# Fitting an antibody to a bacterial substrate-binding protein

The target, a bacterial ABC transporter substrate-binding protein: MALAMKHIHLCRTVALSCLLAASTTNAGEPTDLVKLTHQRSVELLRNPTLQSEDKERELNDRLRDIQFPVTDVDEMAKRVLATHWNRLTAARRKEFVDAFRGFLEGVNRIPSKHASTTLVLERETIQQDFAEVEGYFYFPMRRDARVIYKLHLVDGKWRIYDWSTWRIESVDNLRAQFNRVIANSSFEGLIKLLREKKELVDKRRAAGK

The starting antibody Fv: VH: EVQLVESGGGLVQPKGSLKLSCAASGFDGGYVFGNWVRQAPGKGLEWVARIGISTIVAVTYYADSVKDRFTISRDDSQSMLYLQMNNLKTEDTAMYYCVREPSDYWGQGTSVTVSS VL: DIQMTQSPASLSASVGETVTITCRASGNIRGYLAWFQQKQGKSPQLLVYNADKLEDGVPSRFSGSGSGTQYSLKINSLQPEDFGSYYCQHDSSYSMTFGGGTKLEIK

Co-folded model of the target and the binder:
Amino acid sequence: MALAMKHIHLCRTVALSCLLAASTTNAGEPTDLVKLTHQRSVELLRNPTLQSEDKERELNDRLRDIQFPVTDVDEMAKRVLATHWNRLTAARRKEFVDAFRGFLEGVNRIPSKHASTTLVLERETIQQDFAEVEGYFYFPMRRDARVIYKLHLVDGKWRIYDWSTWRIESVDNLRAQFNRVIANSSFEGLIKLLREKKELVDKRRAAGK
Amino acid sequence: EVQLVESGGGLVQPKGSLKLSCAASGFDGGYVFGNWVRQAPGKGLEWVARIGISTIVAVTYYADSVKDRFTISRDDSQSMLYLQMNNLKTEDTAMYYCVREPSDYWGQGTSVTVSS
Amino acid sequence: DIQMTQSPASLSASVGETVTITCRASGNIRGYLAWFQQKQGKSPQLLVYNADKLEDGVPSRFSGSGSGTQYSLKINSLQPEDFGSYYCQHDSSYSMTFGGGTKLEIK
């Protein structure tokens, strides 16, 4: 199934770096949001009291608490469903967003060995309520991973709704897969599958793996 | 260090079938996208097929020249990538390379010759 | 669907010369472009990724540049081991697209 450890580690490194904590929103800079969130995440990953295996659940919970407040999960969900979103009632949209959020929490784990990653941000563009922040992750024994964060201004605060690493865009990748599930089964089948994926991850976390 | 090794090539008659395999050696055999790329003798590189990672379900893409004849698949428990080639034509004669992303590693290739 | 137009198709040059190979995309590819070298009988080897990032172990006489739809590979002070074929490559979410290639031959 889709939870291969090596693939998960690559995706989780990218996702964690995207989800760095919000600072103050005065004149909010998309670059500053990404930078500060990354700094807070790295500080947590380097905390020696959280390095043991029995602390992995606590570490991931704290990383989630840094990263998810700066993530526009509603906007991401809307873009992932694309034309399917337009056909949903508000209640069905909320049902999907809740399932999608649980799914994202499950797949965004970072192994502690990635605490040494360095994020270099090079360029920012802003057009009205949308921004892009471009840069690289430096991995000491791997190629520099080009990253692009896409942000949306919501209630006076910038929030991340998409990101790409090595040209692999999160929204596009998930949309292709979700469209395949909807075509082969149904929207209800997709919801069930997202919930099952979260339950499997939660069982592994409870078992200490 | 990851090394990719393709296998399963050979000589086959038109309308025949072959299945190509791509194995990884080393610690990091995982990949997000798996690709097959081919090169006919004396010609350039031609992309053939792609399969995405199955976070939920794997999605496949094909070049028009091979659509409906070739099937790409993956087995993530063994870090394998496959290409099933059916109804082969002489223009399918090429060296076939496995390419895995995001690391963009290329194998050394396996040769396919379609000749009557 | 992005198409890549690579030029020249072939090029003769002497050791010590500087050459430039170009690649034009049919639409904006945002620097998602790589350059590969292929020696006869061998698989392609990555030289440059993300338009201007040199792969580890590649000599500094190689350089990539460009943005938008226009990209170049420059080889300064050619060495005997630099002769072979060169390809540009763009990788989208759905497929790979290659330039037609440039055969670099010794004069």

The site has two sides. On the target's helices, heavy-chain CDR-H2 meets hydrophobic F103, F178 and L193 and hydrogen-bonds to Q177. On its strands and loops, CDR-H3 and the light chain face R143, R146 and R167, while the heavy chain also covers W166 and I168.

All structures and outcomes here are computed predictions, and no binding has been measured. Numbering is sequential along each chain. Each round changes the running best, initially the starting design.

## The helical patch and the arginine cluster

Q: What does heavy-chain V59->D / light-chain R30->S do?

A: It is expected to reduce affinity sharply, and no reliable pose emerges. The valine rests on target A176 and Q177, and the arginine pairs with target E132. Burying a charge or losing that salt bridge could each be costly.

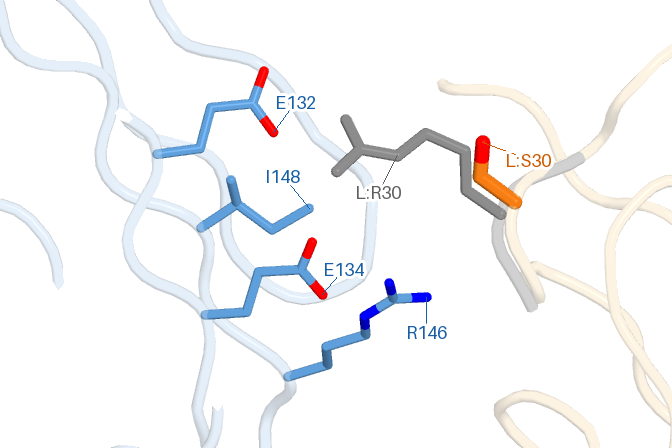
Light-chain R30->S is overlaid on the earlier pose near target E132 and R146, with the old side chain gray, the new one orange and target residues blue. Each close-up shows one of several predicted models, with close polar atoms joined by dashes; the text goes by what most predictions agree on, which may be fewer bonds.

Q: How does heavy-chain G26->S / P102->R fare?

A: Predicted affinity falls steeply, leaving the placement uncertain. The glycine has no stable contact, but the proline lies against target W166. Arginine may spoil that fit while adding positive charge to an already positive region.

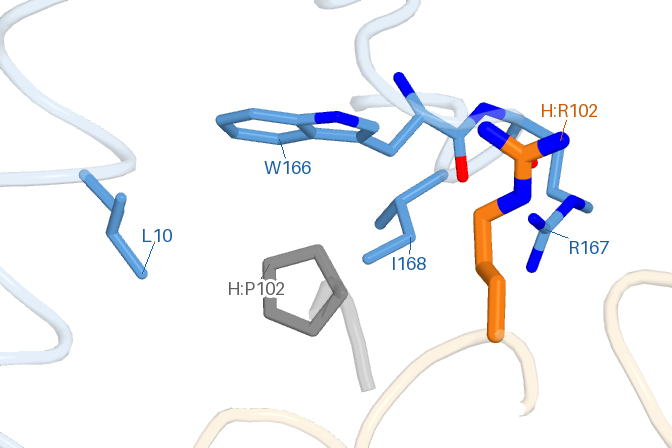
Heavy-chain P102->R is overlaid on the earlier pose near target W166 and R167.

Q: What about heavy-chain I56->H / V57->T?

A: A large loss of affinity is expected, with no trustworthy pose. The isoleucine touches target F103, F178, L193 and K197, and the valine Q177, R180 and V181. More polar replacements probably suit this largely hydrophobic patch poorly.

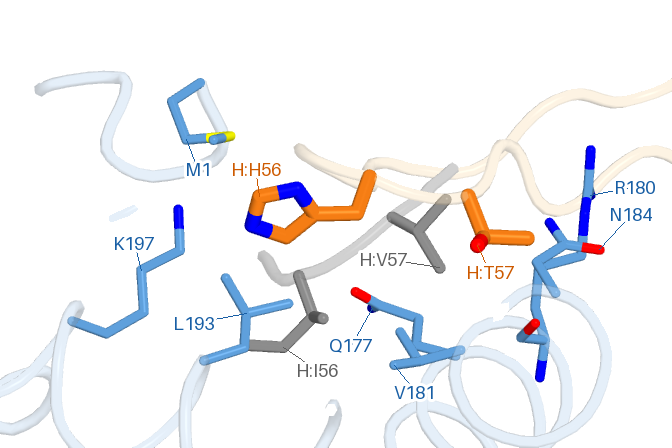
Heavy-chain I56->H / V57->T is overlaid on the earlier pose near target Q177, V181 and L193.

Q: What follows from heavy-chain I53->L / light-chain Y32->V?

A: Modelled affinity drops greatly, and the new contacts are uncertain. The isoleucine has a backbone hydrogen bond with target Q177, while the tyrosine lies against target R146 and R167. Valine may be too small to replace that ring.

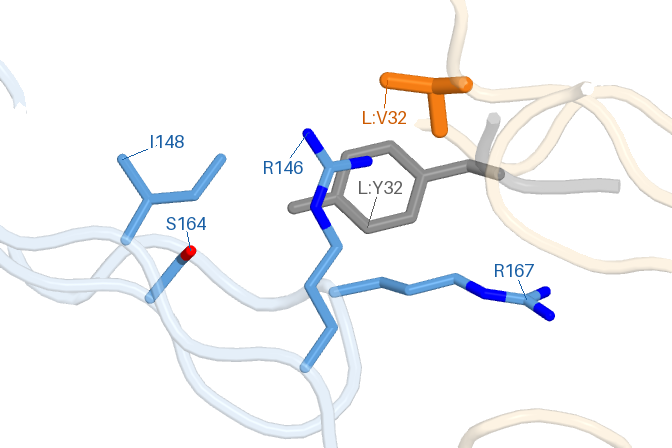
Light-chain Y32->V is shown with target R146, I148 and R167.

Q: And light-chain Y32->S / Y49->A?

A: This is expected to reduce affinity severely, again without a dependable pose. Both rings lean on target arginines, and light-chain Y49 also hydrogen-bonds to the target's D144 backbone. Small side chains probably cannot supply the broad surfaces that arginines pack against.

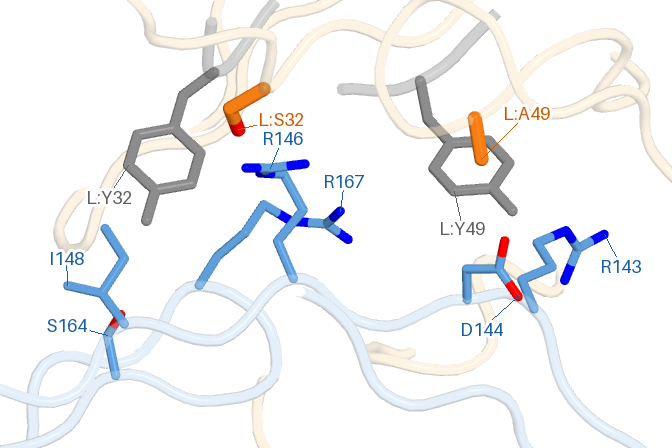
Light-chain Y32->S / Y49->A is shown with target R143, D144, R146 and R167.

## The strands facing the light chain

Q: What happens with light-chain Y32->F / K53->R?

A: The pair is expected to enhance affinity and becomes the running best. Phenylalanine keeps target R146 and R167 and adds I148. Where lysine only touches target Y136, arginine also forms salt bridges with E122 and D144 and hydrogen bonds with Y136 and Y138. Its branched tip suits several partners at once, though either change could supply the gain.

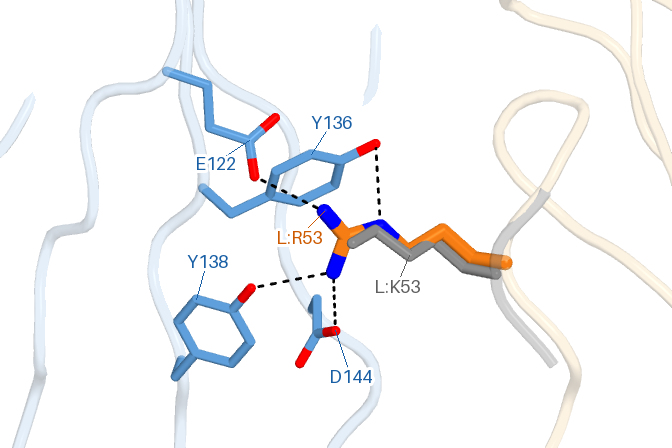
Light-chain K53->R is shown with target E122, Y136, Y138 and D144.

Q: How does heavy-chain Y105->N / light-chain R30->K compare?

A: Predicted affinity declines, so the running best stands. The tyrosine only grazes target R143, and asparagine makes no lasting contact. Light-chain R30 now pairs with target E132 and E134, whereas lysine loses both bridges and sits near the target's positive K150, a plausible source of the cost.

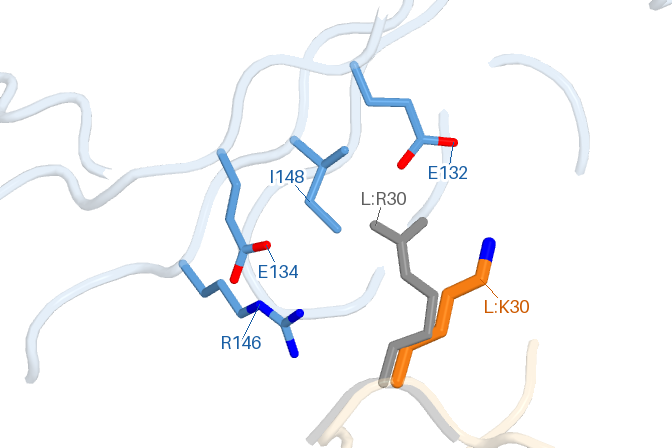
Light-chain R30->K is shown with target E132, E134 and R146.

## Around target Q177 and R143

Q: What does heavy-chain T55->I / light-chain E55->D bring?

A: Affinity is expected to rise, and both changes carry forward. Isoleucine keeps threonine's contact with target F103 and adds L174 and Q177, perhaps filling the hydrophobic patch better. Its backbone hydrogen bond switches from target K197 to Q177, and its loop neighbors also gain Q177 contacts. The aspartate preserves glutamate's salt bridge with target R143.

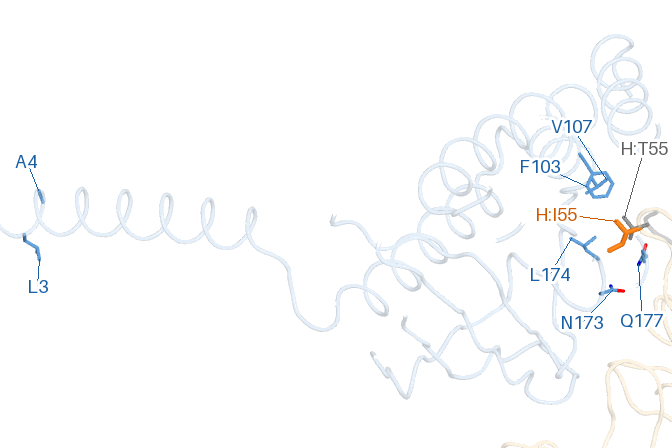
Heavy-chain T55->I is shown with target F103, L174 and Q177.

Q: Where does heavy-chain S54->G / light-chain Y49->F lead?

A: To much weaker predicted binding and an unresolved pose. The serine only brushes target Q177, but glycine could loosen its loop. The tyrosine hydrogen-bonds to target D144, and phenylalanine has no hydroxyl to offer there.

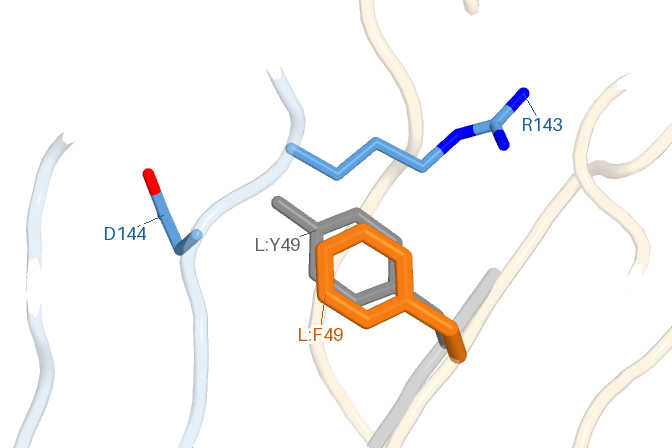
Light-chain Y49->F is overlaid on the earlier pose near target R143 and D144.

## The target's R167 loop and its surroundings

Q: What is the effect of heavy-chain V57->Y / light-chain D91->W?

A: It is expected to reduce affinity substantially. Tyrosine keeps target R180 and V181 but loses valine's hold on Q177, and tryptophan touches target R167 without aspartate's salt bridge. The antibody shifts, gaining hydrogen bonds elsewhere while heavy-chain I53 and I55 lose theirs to target Q177. The added bulk may be displacing CDR-H2.

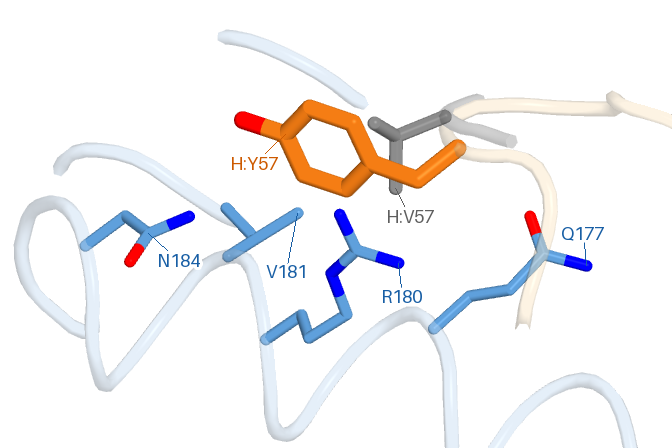
Heavy-chain V57->Y is shown with target Q177, R180 and V181.

Q: What about heavy-chain S103->Y / light-chain D91->F?

A: Modelled affinity improves, making this the running best. Tyrosine retains serine's backbone hydrogen bond to target R143 and adds packing against R142 and W166. Phenylalanine gives up the salt bridge but stays against target R167. Aromatic packing seems to outweigh the lost charge pair, though the two contributions cannot be separated.

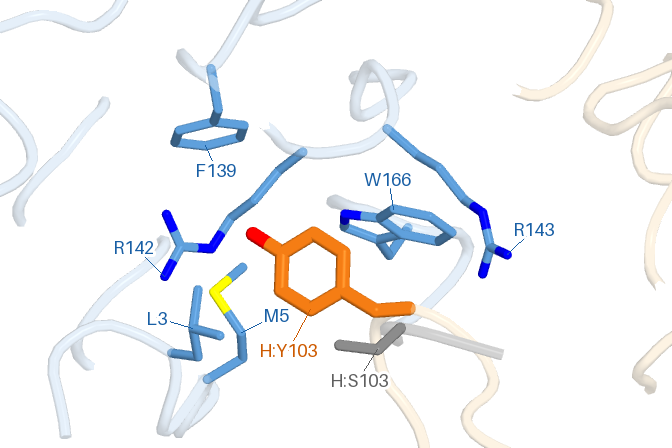
Heavy-chain S103->Y is shown with target R142, R143 and W166.

## CDR-H2 and the CDR1 loops

Q: How does heavy-chain S54->F / light-chain G31->S turn out?

A: Predicted binding is far weaker, in a different pose. The original residues skim target Q177 and R146, respectively. Now phenylalanine meets target N108 and I110, and the new serine meets target K209. The earlier arrangement may lack room for one or both.

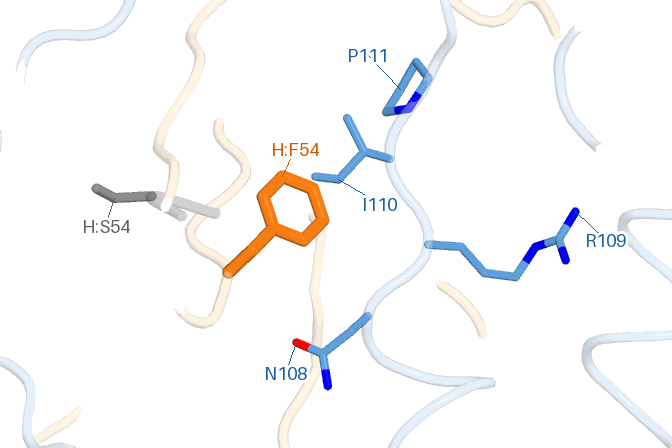
Heavy-chain S54->F is shown near target N108 and I110, with the old binder overlaid on the new pose.

Q: What comes of heavy-chain F33->L / I56->P?

A: A steep fall in affinity is expected, and the antibody cannot be placed reliably. The phenylalanine covers target I168, while the isoleucine packs against target Q177, F178, L193 and L194. Proline has less reach and no backbone NH, so it may disrupt both that packing and the loop's hydrogen bonding.

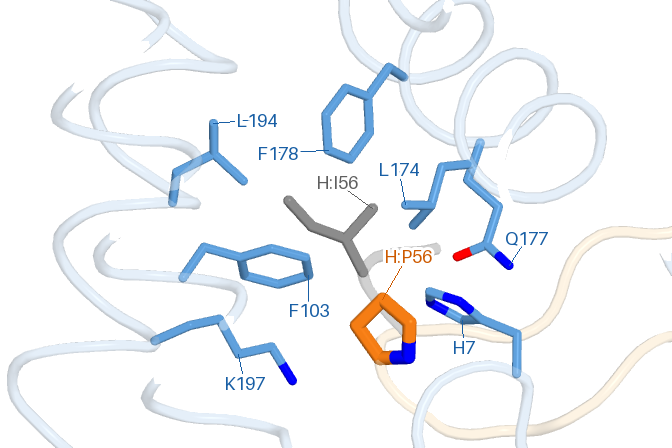
Heavy-chain I56->P is overlaid on the earlier pose near target Q177, F178 and L194.

## The light-chain framework beside target D144

Q: What does light-chain F32->Y / Y49->K do?

A: It is expected to reduce affinity. Restoring tyrosine at position 32 loses the contact with target I148. Lysine forms a salt bridge with target D144 and touches W166, but gives up the ring's packing on R143 and its hydrogen bond to the D144 backbone. The new contacts apparently do not compensate.

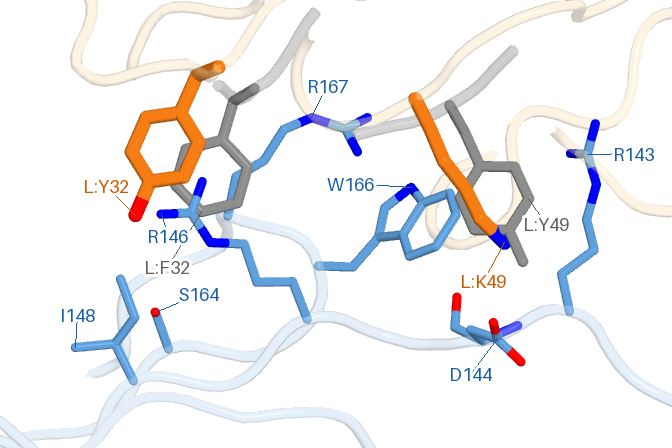
Light-chain F32->Y / Y49->K is shown with target R143, D144, I148 and W166.

Q: And heavy-chain S54->D / light-chain Y49->P?

A: Computed affinity is lower than the running best's. Aspartate, like serine, hardly reaches target Q177. Proline trades target R143 and D144 for W166 and a backbone hydrogen bond to R167. Light-chain F32 also loses target R146, and light-chain R53 its hydrogen bond to target Y136, suggesting that the disturbance spreads.

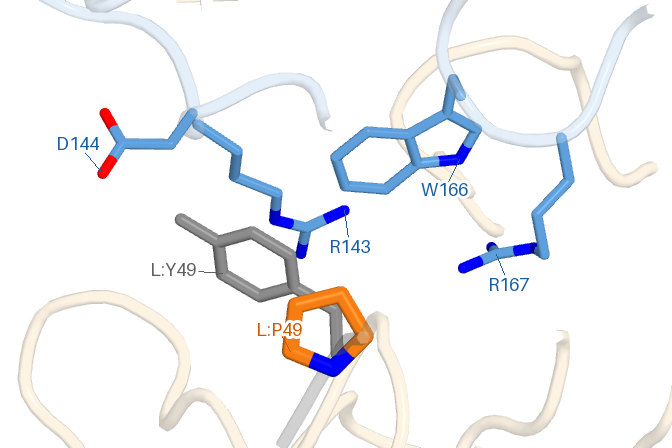
Light-chain Y49->P is shown with target R143, D144, W166 and R167.

## What this target wants

The best design carries heavy-chain T55->I / S103->Y and light-chain Y32->F / K53->R / E55->D / D91->F. Its interface is confidently modelled, and it is expected to bind far more strongly than the starting design.

Its sequence: VH: EVQLVESGGGLVQPKGSLKLSCAASGFDGGYVFGNWVRQAPGKGLEWVARIGISIIVAVTYYADSVKDRFTISRDDSQSMLYLQMNNLKTEDTAMYYCVREPYDYWGQGTSVTVSS VL: DIQMTQSPASLSASVGETVTITCRASGNIRGFLAWFQQKQGKSPQLLVYNADRLDDGVPSRFSGSGSGTQYSLKINSLQPEDFGSYYCQHFSSYSMTFGGGTKLEIK

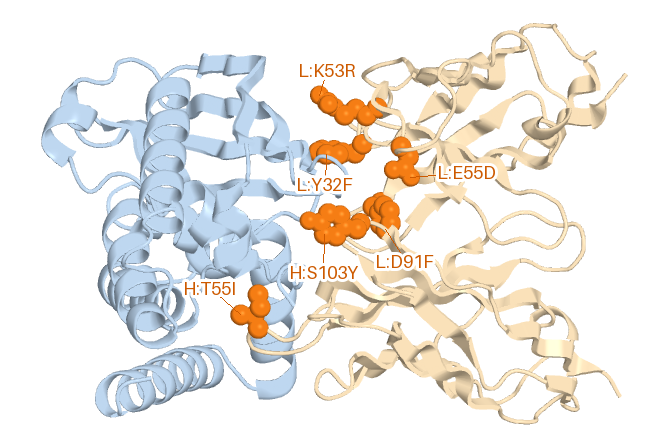
The final complex shows the target in pale blue, the binder in pale orange and the changed side chains as orange spheres.

On the target's helices, the predictions favor branched hydrophobic side chains at heavy-chain I55, I56, V57 and V59, on a loop whose backbone hydrogen-bonds to target Q177. Heavy-chain V32, F33, P102 and Y103 extend the packing over target W166 and I168.

Around the target's arginines, they favor rings supported by acids. Light-chain F32, Y49 and F91 provide flat surfaces, while light-chain D55 pairs with target R143, and heavy-chain E101 and D104 with target R167. Arginine is preferred at light-chain 30 and 53, where it reaches target acids that lysine misses.

The predictions argue against polar residues or proline at CDR-H2's hydrophobic positions, extra bulk at heavy-chain 54 or 57, arginine at heavy-chain 102, small residues at light-chain 32, and replacing light-chain Y49. Because every round pairs two changes, each of these preferences remains an inference.